The target was 5-hydroxyisourate hydrolase from *Kluyveromyces dobzhanskii*, and the binder was a nanobody.

Target sequence: MENVTYPSRMEGKDTVSGKPAADVVCSVSELLLNDDNTDAGTVESEFQFALGKTNSDGRVTQWVFEPNPSERSRLRELGIIEQSANKLDWQVLKPGHYKIRFHVGKYFRQKKETSFFPFVDIVFEVSDTRHYHIPLLLSNFGYTTYRGS

Starting nanobody, numbered like the target straight along the chain: QVQLQESGGGTVQPGGSLKLSCSAAPESLDNVLVVGWFRQAPGQEREFVAGILWVDGRTYYADSVKGRFTISRDNAMNAVYLQMNSVKAEDTAVYYCAALSNGYSLRDPKDYDYWGQGTQVTVSS

Predicted starting complex, target first:
């Protein structure tokens, strides 16, 4: 099984060098969409299950999972398996709807800069078990995302 | 690097209240994932008390303190607090503030990267 990675990359503000956006805190939630509103994209419920931080390459390679103990079976349904005492590992990204929230405002605050965005939410659908890349190209007042191949 | 300093420890009667503080410097906690309180009684291992996700303020508690203790934060002051109400003799311990930046489990002390020096809380009649 492959570990799922949610890499992010930051492009430079005025230069073409483009450096990774390190130390961006992010969270991942499972979304349940209302059946009666699937075309409208109405969210029936949201379950945040993972917290992470981009590394020096701008990628998240470690996740903290800490729901209530009563929610451990729900984590297994999401593909998160207990590897050892108190250590959970995200083995596979299961089909479904998800949101990743990048806390870009706190990222820029750490750099003593301003940003238009307190956070950036990317909602996406997983339709199979392939490895997905969700890049965030980020500046203080703009961003771009796309599905990487 | 984050350096943590606890304060507010002392002696309190059973049923009483006490508030612990933890301040972080020189760097902010904005890139820390979890700030937690742990405690260690003599002859015991260090145990989780409460944790707060720095980014959104979501809180978690050990069952033994749920309903009696409240963890909170002040983002502007780079501070975390533990309000201890209805204290019991078994709450007597050294209380540690800790920050998790790179670990996996918020309840496992081995996953915390930064630790304060600790502050003593004594519950005595």
């Amino acid at each position: 099984m492959e570990n799922v990675t949610y890499p992010s990359r930051m492009e430079g503000k005025d230069t073409v060098s483009g450096k990774p956006a390190a130390d961006v805190v992010c969270s991942v939630s499972e979304l349940l969409l209302n059946d009666d509103n699937t075309d409208a994209g109405t969210v029936e419920s949201e379950f945040q299950f993972a917290l992470g931080k981009t590394n020096s390459d701008g990628r998240v390679t470690q996740w903290v999972f800490e729901p209530n103990p009563s929610e451990r079976s729900r984590l297994r349904e999401l593909g998160i398996i207990e590897q050892s005492a108190n250590k959970l590992d995200w083995q596979v990204l299961k089909p479904g709807h998800y949101k990743i929230r990048f806390h870009v405002g706190k990222y820029f605050r750490q750099k003593k800069e301003t940003s238009f965005f307190p956070f950036v939410d990317i909602v996406f659908e997983v339709s199979d078990t392939r490895h997905y890349h969700i890049p965030l190209l980020l500046s203080n007042f703009g961003y771009t995302t796309y599905r990487g191949s | 690097q984050v350096q943590l300093q606890e304060s507010g420890g002392g002696t309190v009667q059973p049923g009483g209240s006490l508030k612990l503080s933890c301040s972080a410097a020189p760097e902010s906690l904005d890139n820390v994932l979890v700030v937690g309180w742990f405690r260690q009684a003599p002859g015991q291992e260090r145990e989780f008390v409460a944790g707060i996700l720095w980014v959104d303020g979501r809180t978690y508690y050990a069952d033994s303190v749920k309903g009696r203790f409240t963890i909170s934060r002040d983002n502007a002051m780079n501070a975390v607090y533990l309000q201890m109400n209805s204290v019991k003799a078994e709450d007597t311990a050294v209380y540690y503030c800790a920050a998790l930046s790179n670990g996996y489990s918020l309840r496992d002390p081995k996953d915390y990267d930064y630790w304060g020096q600790g502050t003593q809380v004594t519950v005595s009649s």

Every structure and every binding outcome described here was computed by a structure prediction model; none was measured in an assay.

### Round 1: L33H and L100A

L33, in CDR1 of the binder, packed against the target's V25 and L51. L100, in CDR3, only grazed the target's V64. The mutations made one side chain more polar and the other much smaller. Predicted affinity was much lower, and the reference stayed as it was. The model no longer settled on a trustworthy pose, so there were no new contacts to read. A likely reason is the loss of greasy surface facing V25 and L51, but the pair cannot be separated.

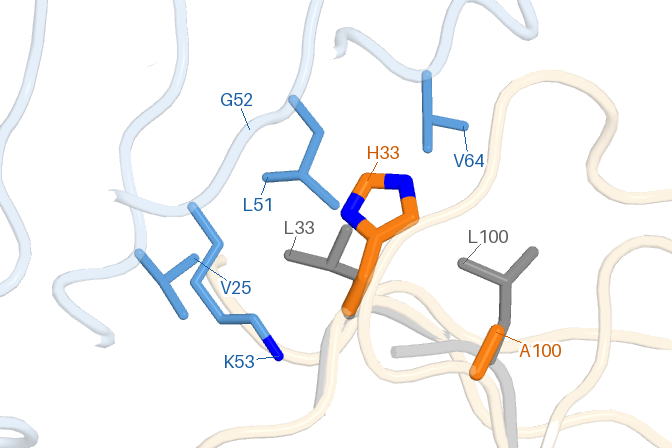
L33H and L100A in orange over the old side chains in gray, laid onto the earlier pose, with the target's V25, L51, G52, K53 and V64 in blue. In every panel, a dashed line is a polar contact in that particular model; a bond that most other predictions lack is treated as absent in the text.

### Round 2: N102K and Y104R

Both mutations fell in CDR3. N102 made a backbone hydrogen bond to the target's Q62, and Y104 packed on that same residue. Predicted affinity was essentially unchanged, so neither mutation was kept. K102 just brushed Q62, while R104 moved to the target's K87 and L88, packing on the first and hydrogen-bonding to the backbone of the second. S105 lost its hydrogen bond to the backbone of N86. The new bond at R104 may have been offset by placing one positive charge near another, at K87.

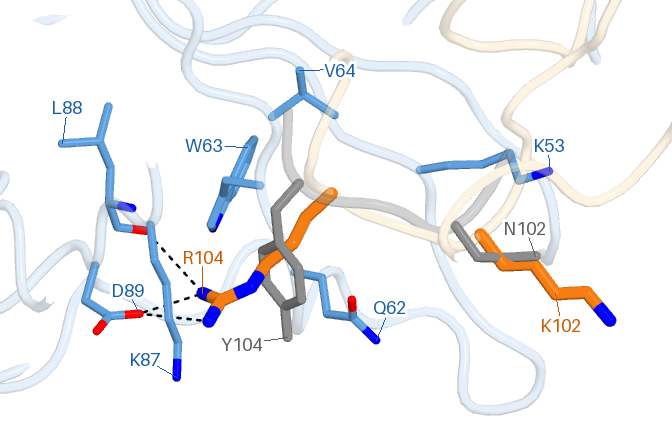
Y104R and N102K beside the target's K53, Q62, W63, V64, K87, L88 and D89.

### Round 3: D30Y, N31Y and G103Y

Three tyrosines went in together. In CDR1, D30 formed a salt bridge with the target's R109, and N31 made a backbone hydrogen bond to K53. In CDR3, G103 lightly touched Q62 and V64. Predicted affinity fell sharply to a much lower level, and the reference was retained. The binder shifted on the target. Y30 still reached R109, by packing and a hydrogen bond, and its backbone bonded to K106; Y31 packed on Q110, and Y103 on K53 and V64. One plausible cost is that tyrosine carries no negative charge to pair with R109, though the other two mutations may have mattered as much.

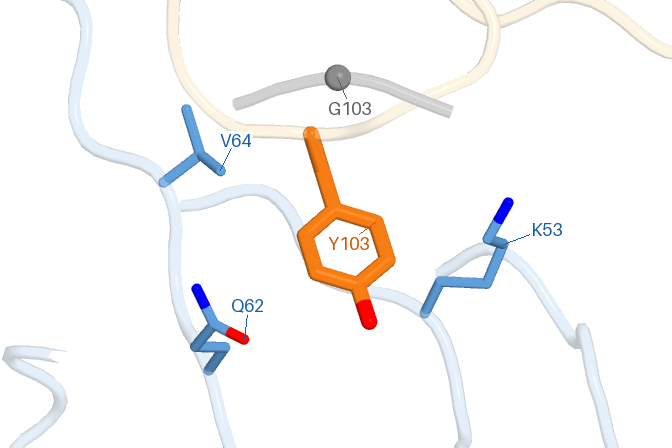
G103Y near the target's K53, Q62 and V64, with the old binder laid onto the new pose.

### Round 4: N31T and L53F

N31 still offered its backbone hydrogen bond to the target's K53, and L53, in CDR2, packed on L51. With both mutations in place, predicted affinity was higher, and this design became the reference. T31 kept the bond to K53 and added packing on D23 and Q110. F53 covered V64 as well as L51. Elsewhere, D30 gained a salt bridge with K106, and Y104 packed on K87. The larger aromatic ring at 53 probably buried more nonpolar surface, but the round did not show how much each mutation gave.

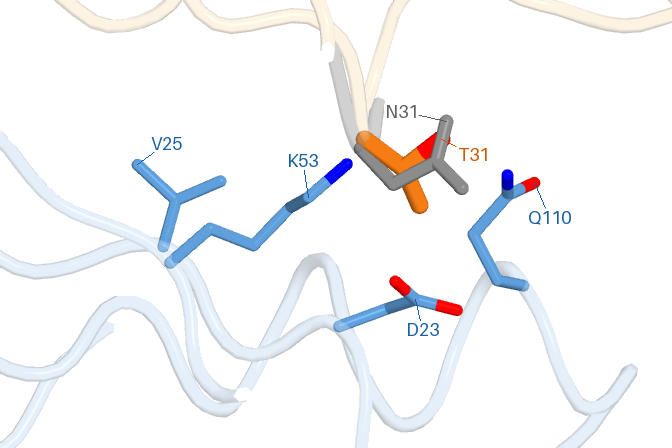
N31T with the target's D23, V25, K53 and Q110.

### Round 5: V32I, R58K and Y104L

V32, in CDR1, had no steady contact with the target. R58, in CDR2, packed on Q48, hydrogen-bonded to its backbone and formed a salt bridge with E66. Y104 packed on Q62 and K87. The three mutations together gave a higher predicted affinity, and all were carried forward. I32 now skimmed V25, K58 kept the salt bridge and the packing on Q48, and L104 kept only Q62. F53 spread onto V25, S27 and Q48, while several CDR1 contacts, including L33 on L51, were lost. Lysine preserved the positive charge opposite E66, which may be why the swap at 58 was tolerated; the source of the gain stayed unclear.

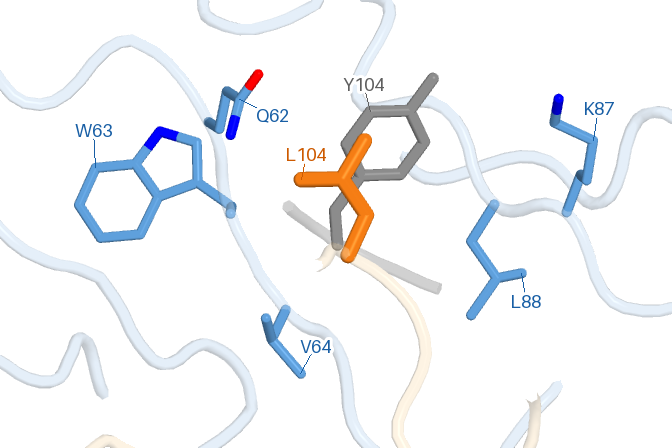
Y104L with the target's Q62, W63, V64, K87 and L88.

### Round 6: N102R

This single mutation tested the CDR3 residue N102, which made only slight contact with the target's K53 and Q62. Predicted affinity barely moved, and the reference was left alone. R102 still grazed K53 but no longer touched Q62. A side chain with so little contact probably had little to lose.

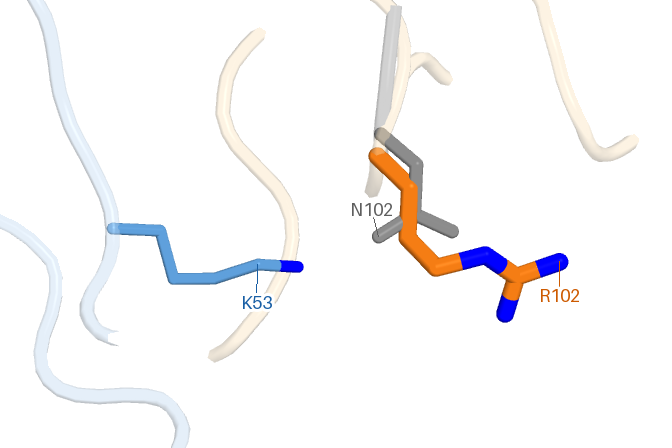
N102R beside the target's K53.

### Round 7: L33V, F53R and N102R

L33 packed on the target's V25 and G52, and F53 on V25, S27, Q48 and L51; N102 was again at the margin. The result was a much lower predicted affinity, and none of the three was adopted. No reliable pose remained. Since N102R alone had been neutral, suspicion falls on the other two. Replacing an aromatic ring with a charged arginine beside V25 and L51 is a likely fault, but the shorter L33V side chain could also have contributed.

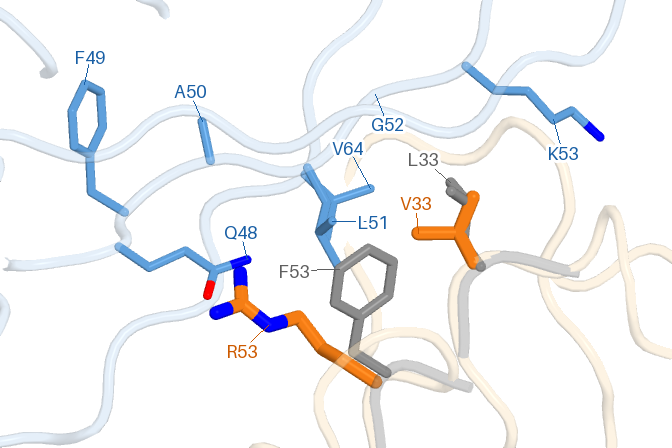
F53R and L33V near the target's Q48, F49, A50, L51, G52, K53 and V64.

### Round 8: V34I and S101T

V34, in CDR1, lightly touched the target's L51. S101, in CDR3, held K53 with two hydrogen bonds, one from its backbone and one from its side chain. Predicted affinity was about the same, so the reference did not change. I34 packed more fully on L51, and T101 kept only the backbone bond. S105 gained a hydrogen bond to the backbone of N86, while F53 let go of Q48. The extra nonpolar contact may have balanced the lost side-chain bond.

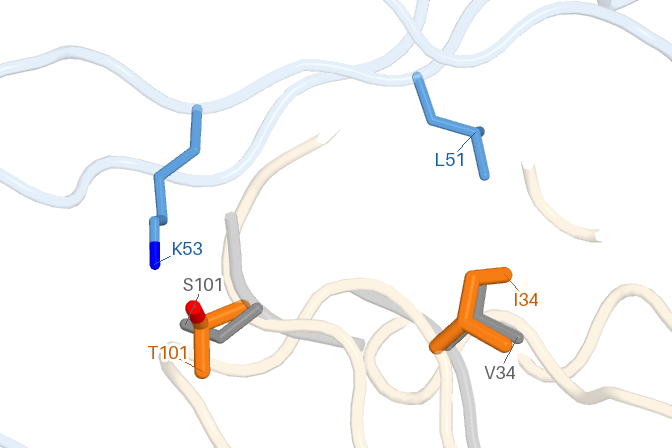
S101T and V34I with the target's L51 and K53.

### Round 9: T31Y, L33Q and D56Y

T31 packed on the target's D23 and gave K53 a backbone hydrogen bond, L33 packed on V25 and G52, and D56, in CDR2, lightly touched Q48 and H103. Predicted affinity came out much lower, and the reference held. The model gave no dependable placement for the variant. Polar glutamine in place of L33 was poorly suited to V25, which is one probable cause among three.

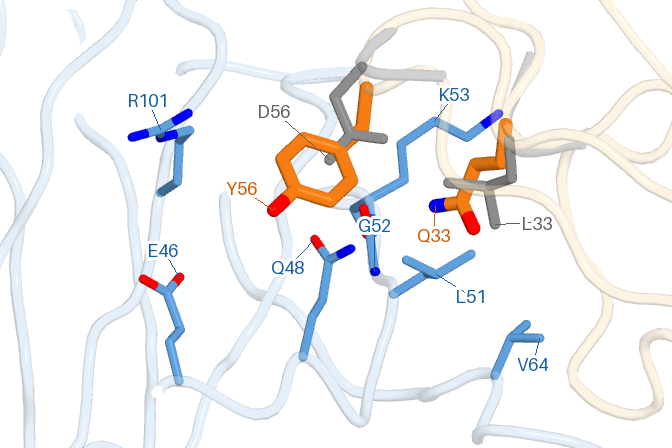
D56Y and L33Q laid onto the earlier pose, with the target's E46, Q48, L51, G52, K53, V64 and R101.

### Round 10: T31N and K58Q

T31 had the contacts with D23 and K53 just described, and K58 packed on the target's Q48 and formed a salt bridge with E66. Predicted affinity was lower, and both mutations were dropped. N31 kept the backbone bond to K53 and packed on Q110 instead of D23. Q58 merely brushed Q48. Glutamine has no charge to offer E66, a probable part of the cost, though T31N may have added to it.

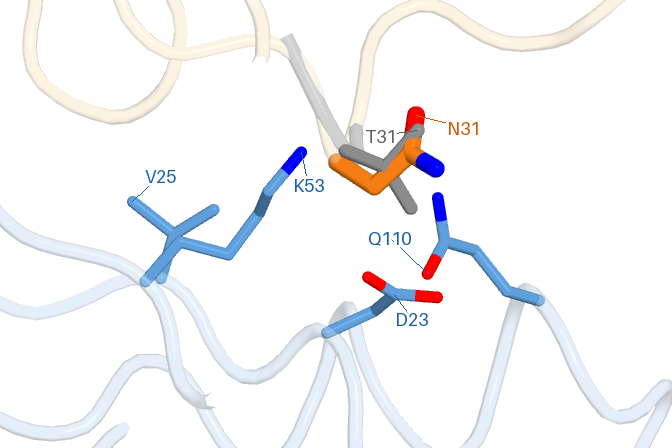
T31N with the target's D23, V25, K53 and Q110.

### Round 11: F53L

Here F53 was changed alone. It packed on the target's V25, S27, Q48 and L51. Lower predicted affinity followed, and F53 stayed in the reference. L53 reached only L51, while L33 picked up L51 and released G52. Because nothing else was mutated, the drop belongs to this swap, and the smaller, nonaromatic side chain probably covered too little of the target.

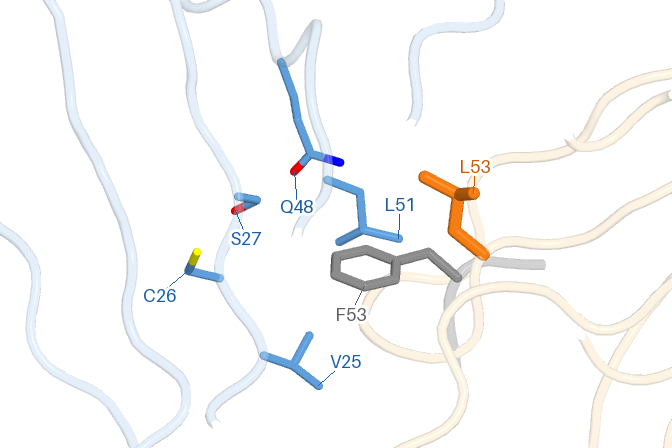
F53L with the target's V25, C26, S27, Q48 and L51.

### Round 12: Y60L and L104F

Y60, in CDR2, packed on the target's E66 and P67, and L104 packed on Q62. The pair had a lower predicted affinity and was not kept. L60 held P67 but lost E66, and F104 stayed on Q62. F53 lost V25, S27 and Q48, while L33 gained L51. The contacts do not show which mutation was responsible.

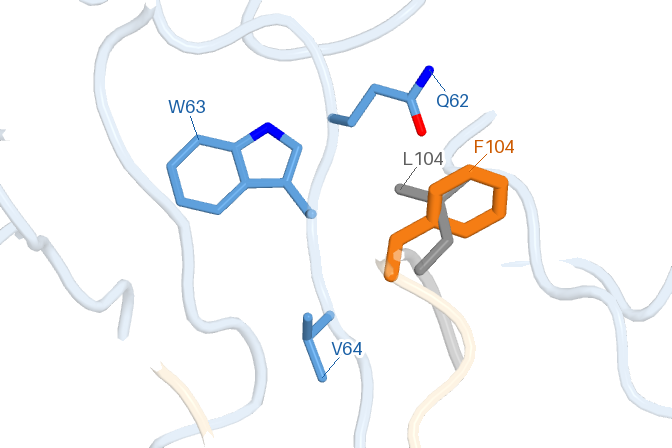
L104F with the target's Q62, W63 and V64.

### Round 13: S105R

In the reference, S105 of CDR3 had no steady contact with the target. Changing it to arginine gave a higher predicted affinity, and S105R was carried forward. R105 itself only grazed N86, but the whole pose shifted. D30 packed on Q110, L33 on L51 and F53 on P67, while F53 gave up V25, S27 and Q48. The gain belongs to this mutation, yet its own slight contact does not explain it.

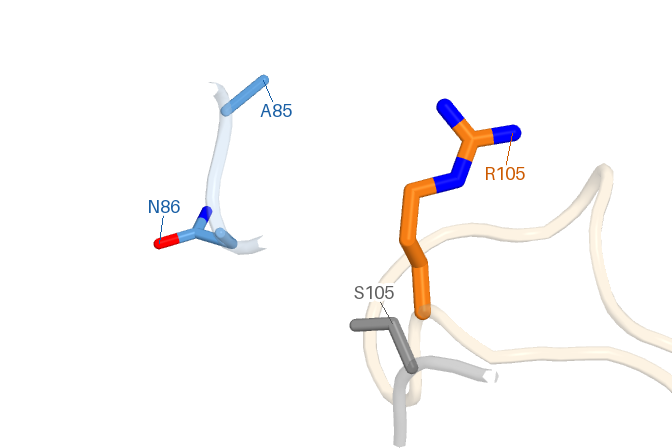
S105R near the target's A85 and N86.

### Round 14: T31S, F53I and N102G

T31 packed on the target's D23 and Q110 and kept its backbone bond to K53, F53 packed on L51 and P67, and N102 skimmed K53 and Q62. Together the mutations brought predicted affinity to a lower level, and the reference stood. S31 kept the K53 bond and hydrogen-bonded to Q110, I53 held only L51, and G102 grazed Q62. K58 also stopped packing on E66 and P67, and T59 lost a backbone hydrogen bond to N68. The smaller, nonaromatic I53 is a likely contributor, consistent with F53L.

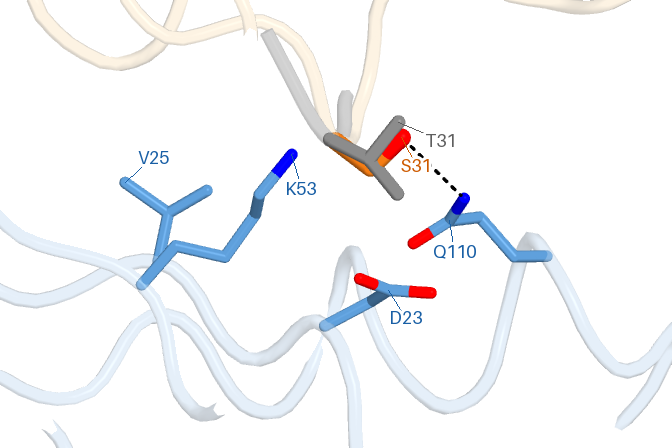
T31S with the target's D23, V25, K53 and Q110.

### Round 15: D30R, F53I and V55S

D30 formed salt bridges with the target's K106 and R109 and packed on K106 and Q110. F53 packed on L51 and P67, and V55, in CDR2, on V25, L51, H103 and K106. Predicted affinity was much lower, so the reference was unchanged, and the model found no convincing pose. D30R put a positive charge where the target is already positive, probably a serious mismatch, although the other two mutations also removed nonpolar bulk.

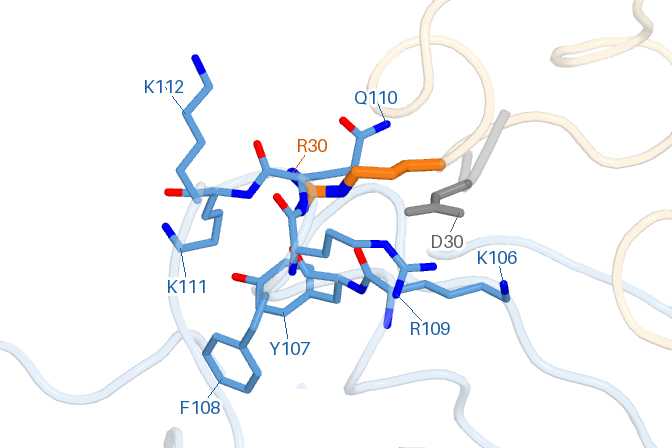
D30R laid onto the earlier pose, with the target's K106, Y107, F108, R109, Q110, K111 and K112.

### Round 16: S101G and G103E

S101 again made its backbone and side-chain hydrogen bonds to the target's K53, and G103 lightly touched V64. Predicted affinity was lower, and neither mutation was taken up. G101 kept only the backbone bond, E103 still just grazed V64, and L104 began to pack on N3. Glycine has no side chain to bond with K53, which may have hurt, but S101T had lost that same bond without a clear penalty, so the cause remains open.

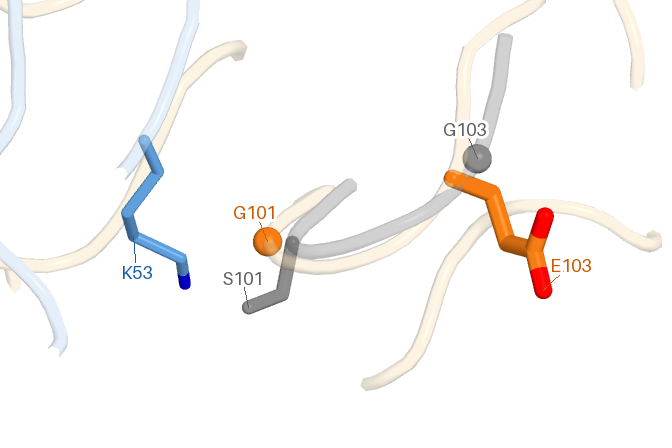
S101G and G103E beside the target's K53.

### The final design and what this target wants

The best design was the one from round 13, carrying N31T, V32I, L53F, R58K, Y104L and S105R. Its predicted affinity was much higher than the starting nanobody's, and its predicted interface was confident.

Final nanobody: QVQLQESGGGTVQPGGSLKLSCSAAPESLDTILVVGWFRQAPGQEREFVAGIFWVDGKTYYADSVKGRFTISRDNAMNAVYLQMNSVKAEDTAVYYCAALSNGLRLRDPKDYDYWGQGTQVTVSS

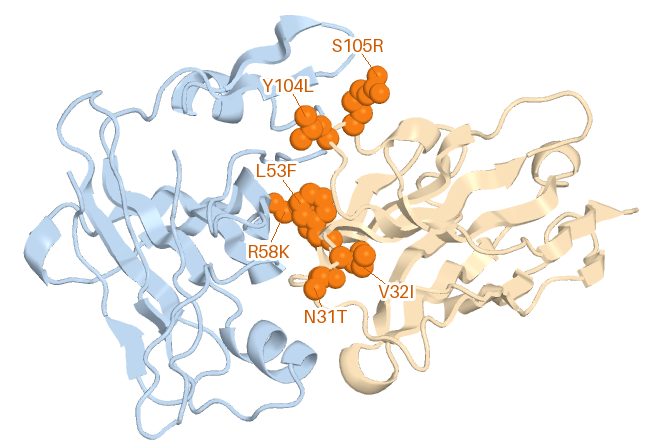
The whole final complex, with the target in pale blue, the binder in pale orange and the side chains that differ from the start as orange spheres.

The predictions favor a nonpolar center flanked by charge. L33, F53 and V55 cover the target's V25, L51 and nearby residues. Position 53 has the clearest evidence: phenylalanine is favored over leucine, and isoleucine and arginine appeared only in losing sets. Leucine looks best at 33, where histidine, valine and glutamine all came with much lower predicted affinity, though never alone.

At the edges, a negative charge at 30 suits K106 and R109, and a positive one at 58 suits E66. Tyrosine or arginine at 30 and glutamine at 58 are best avoided, with the caution that each was tried in company. Threonine is the favored choice at 31, again from combined mutations.

In CDR3, S101 holds K53, but its side-chain bond may not be essential. Position 102 tolerates lysine or arginine, and leucine at 104 fits beside Q62. Arginine at 105 is favored for reasons the contacts leave unclear.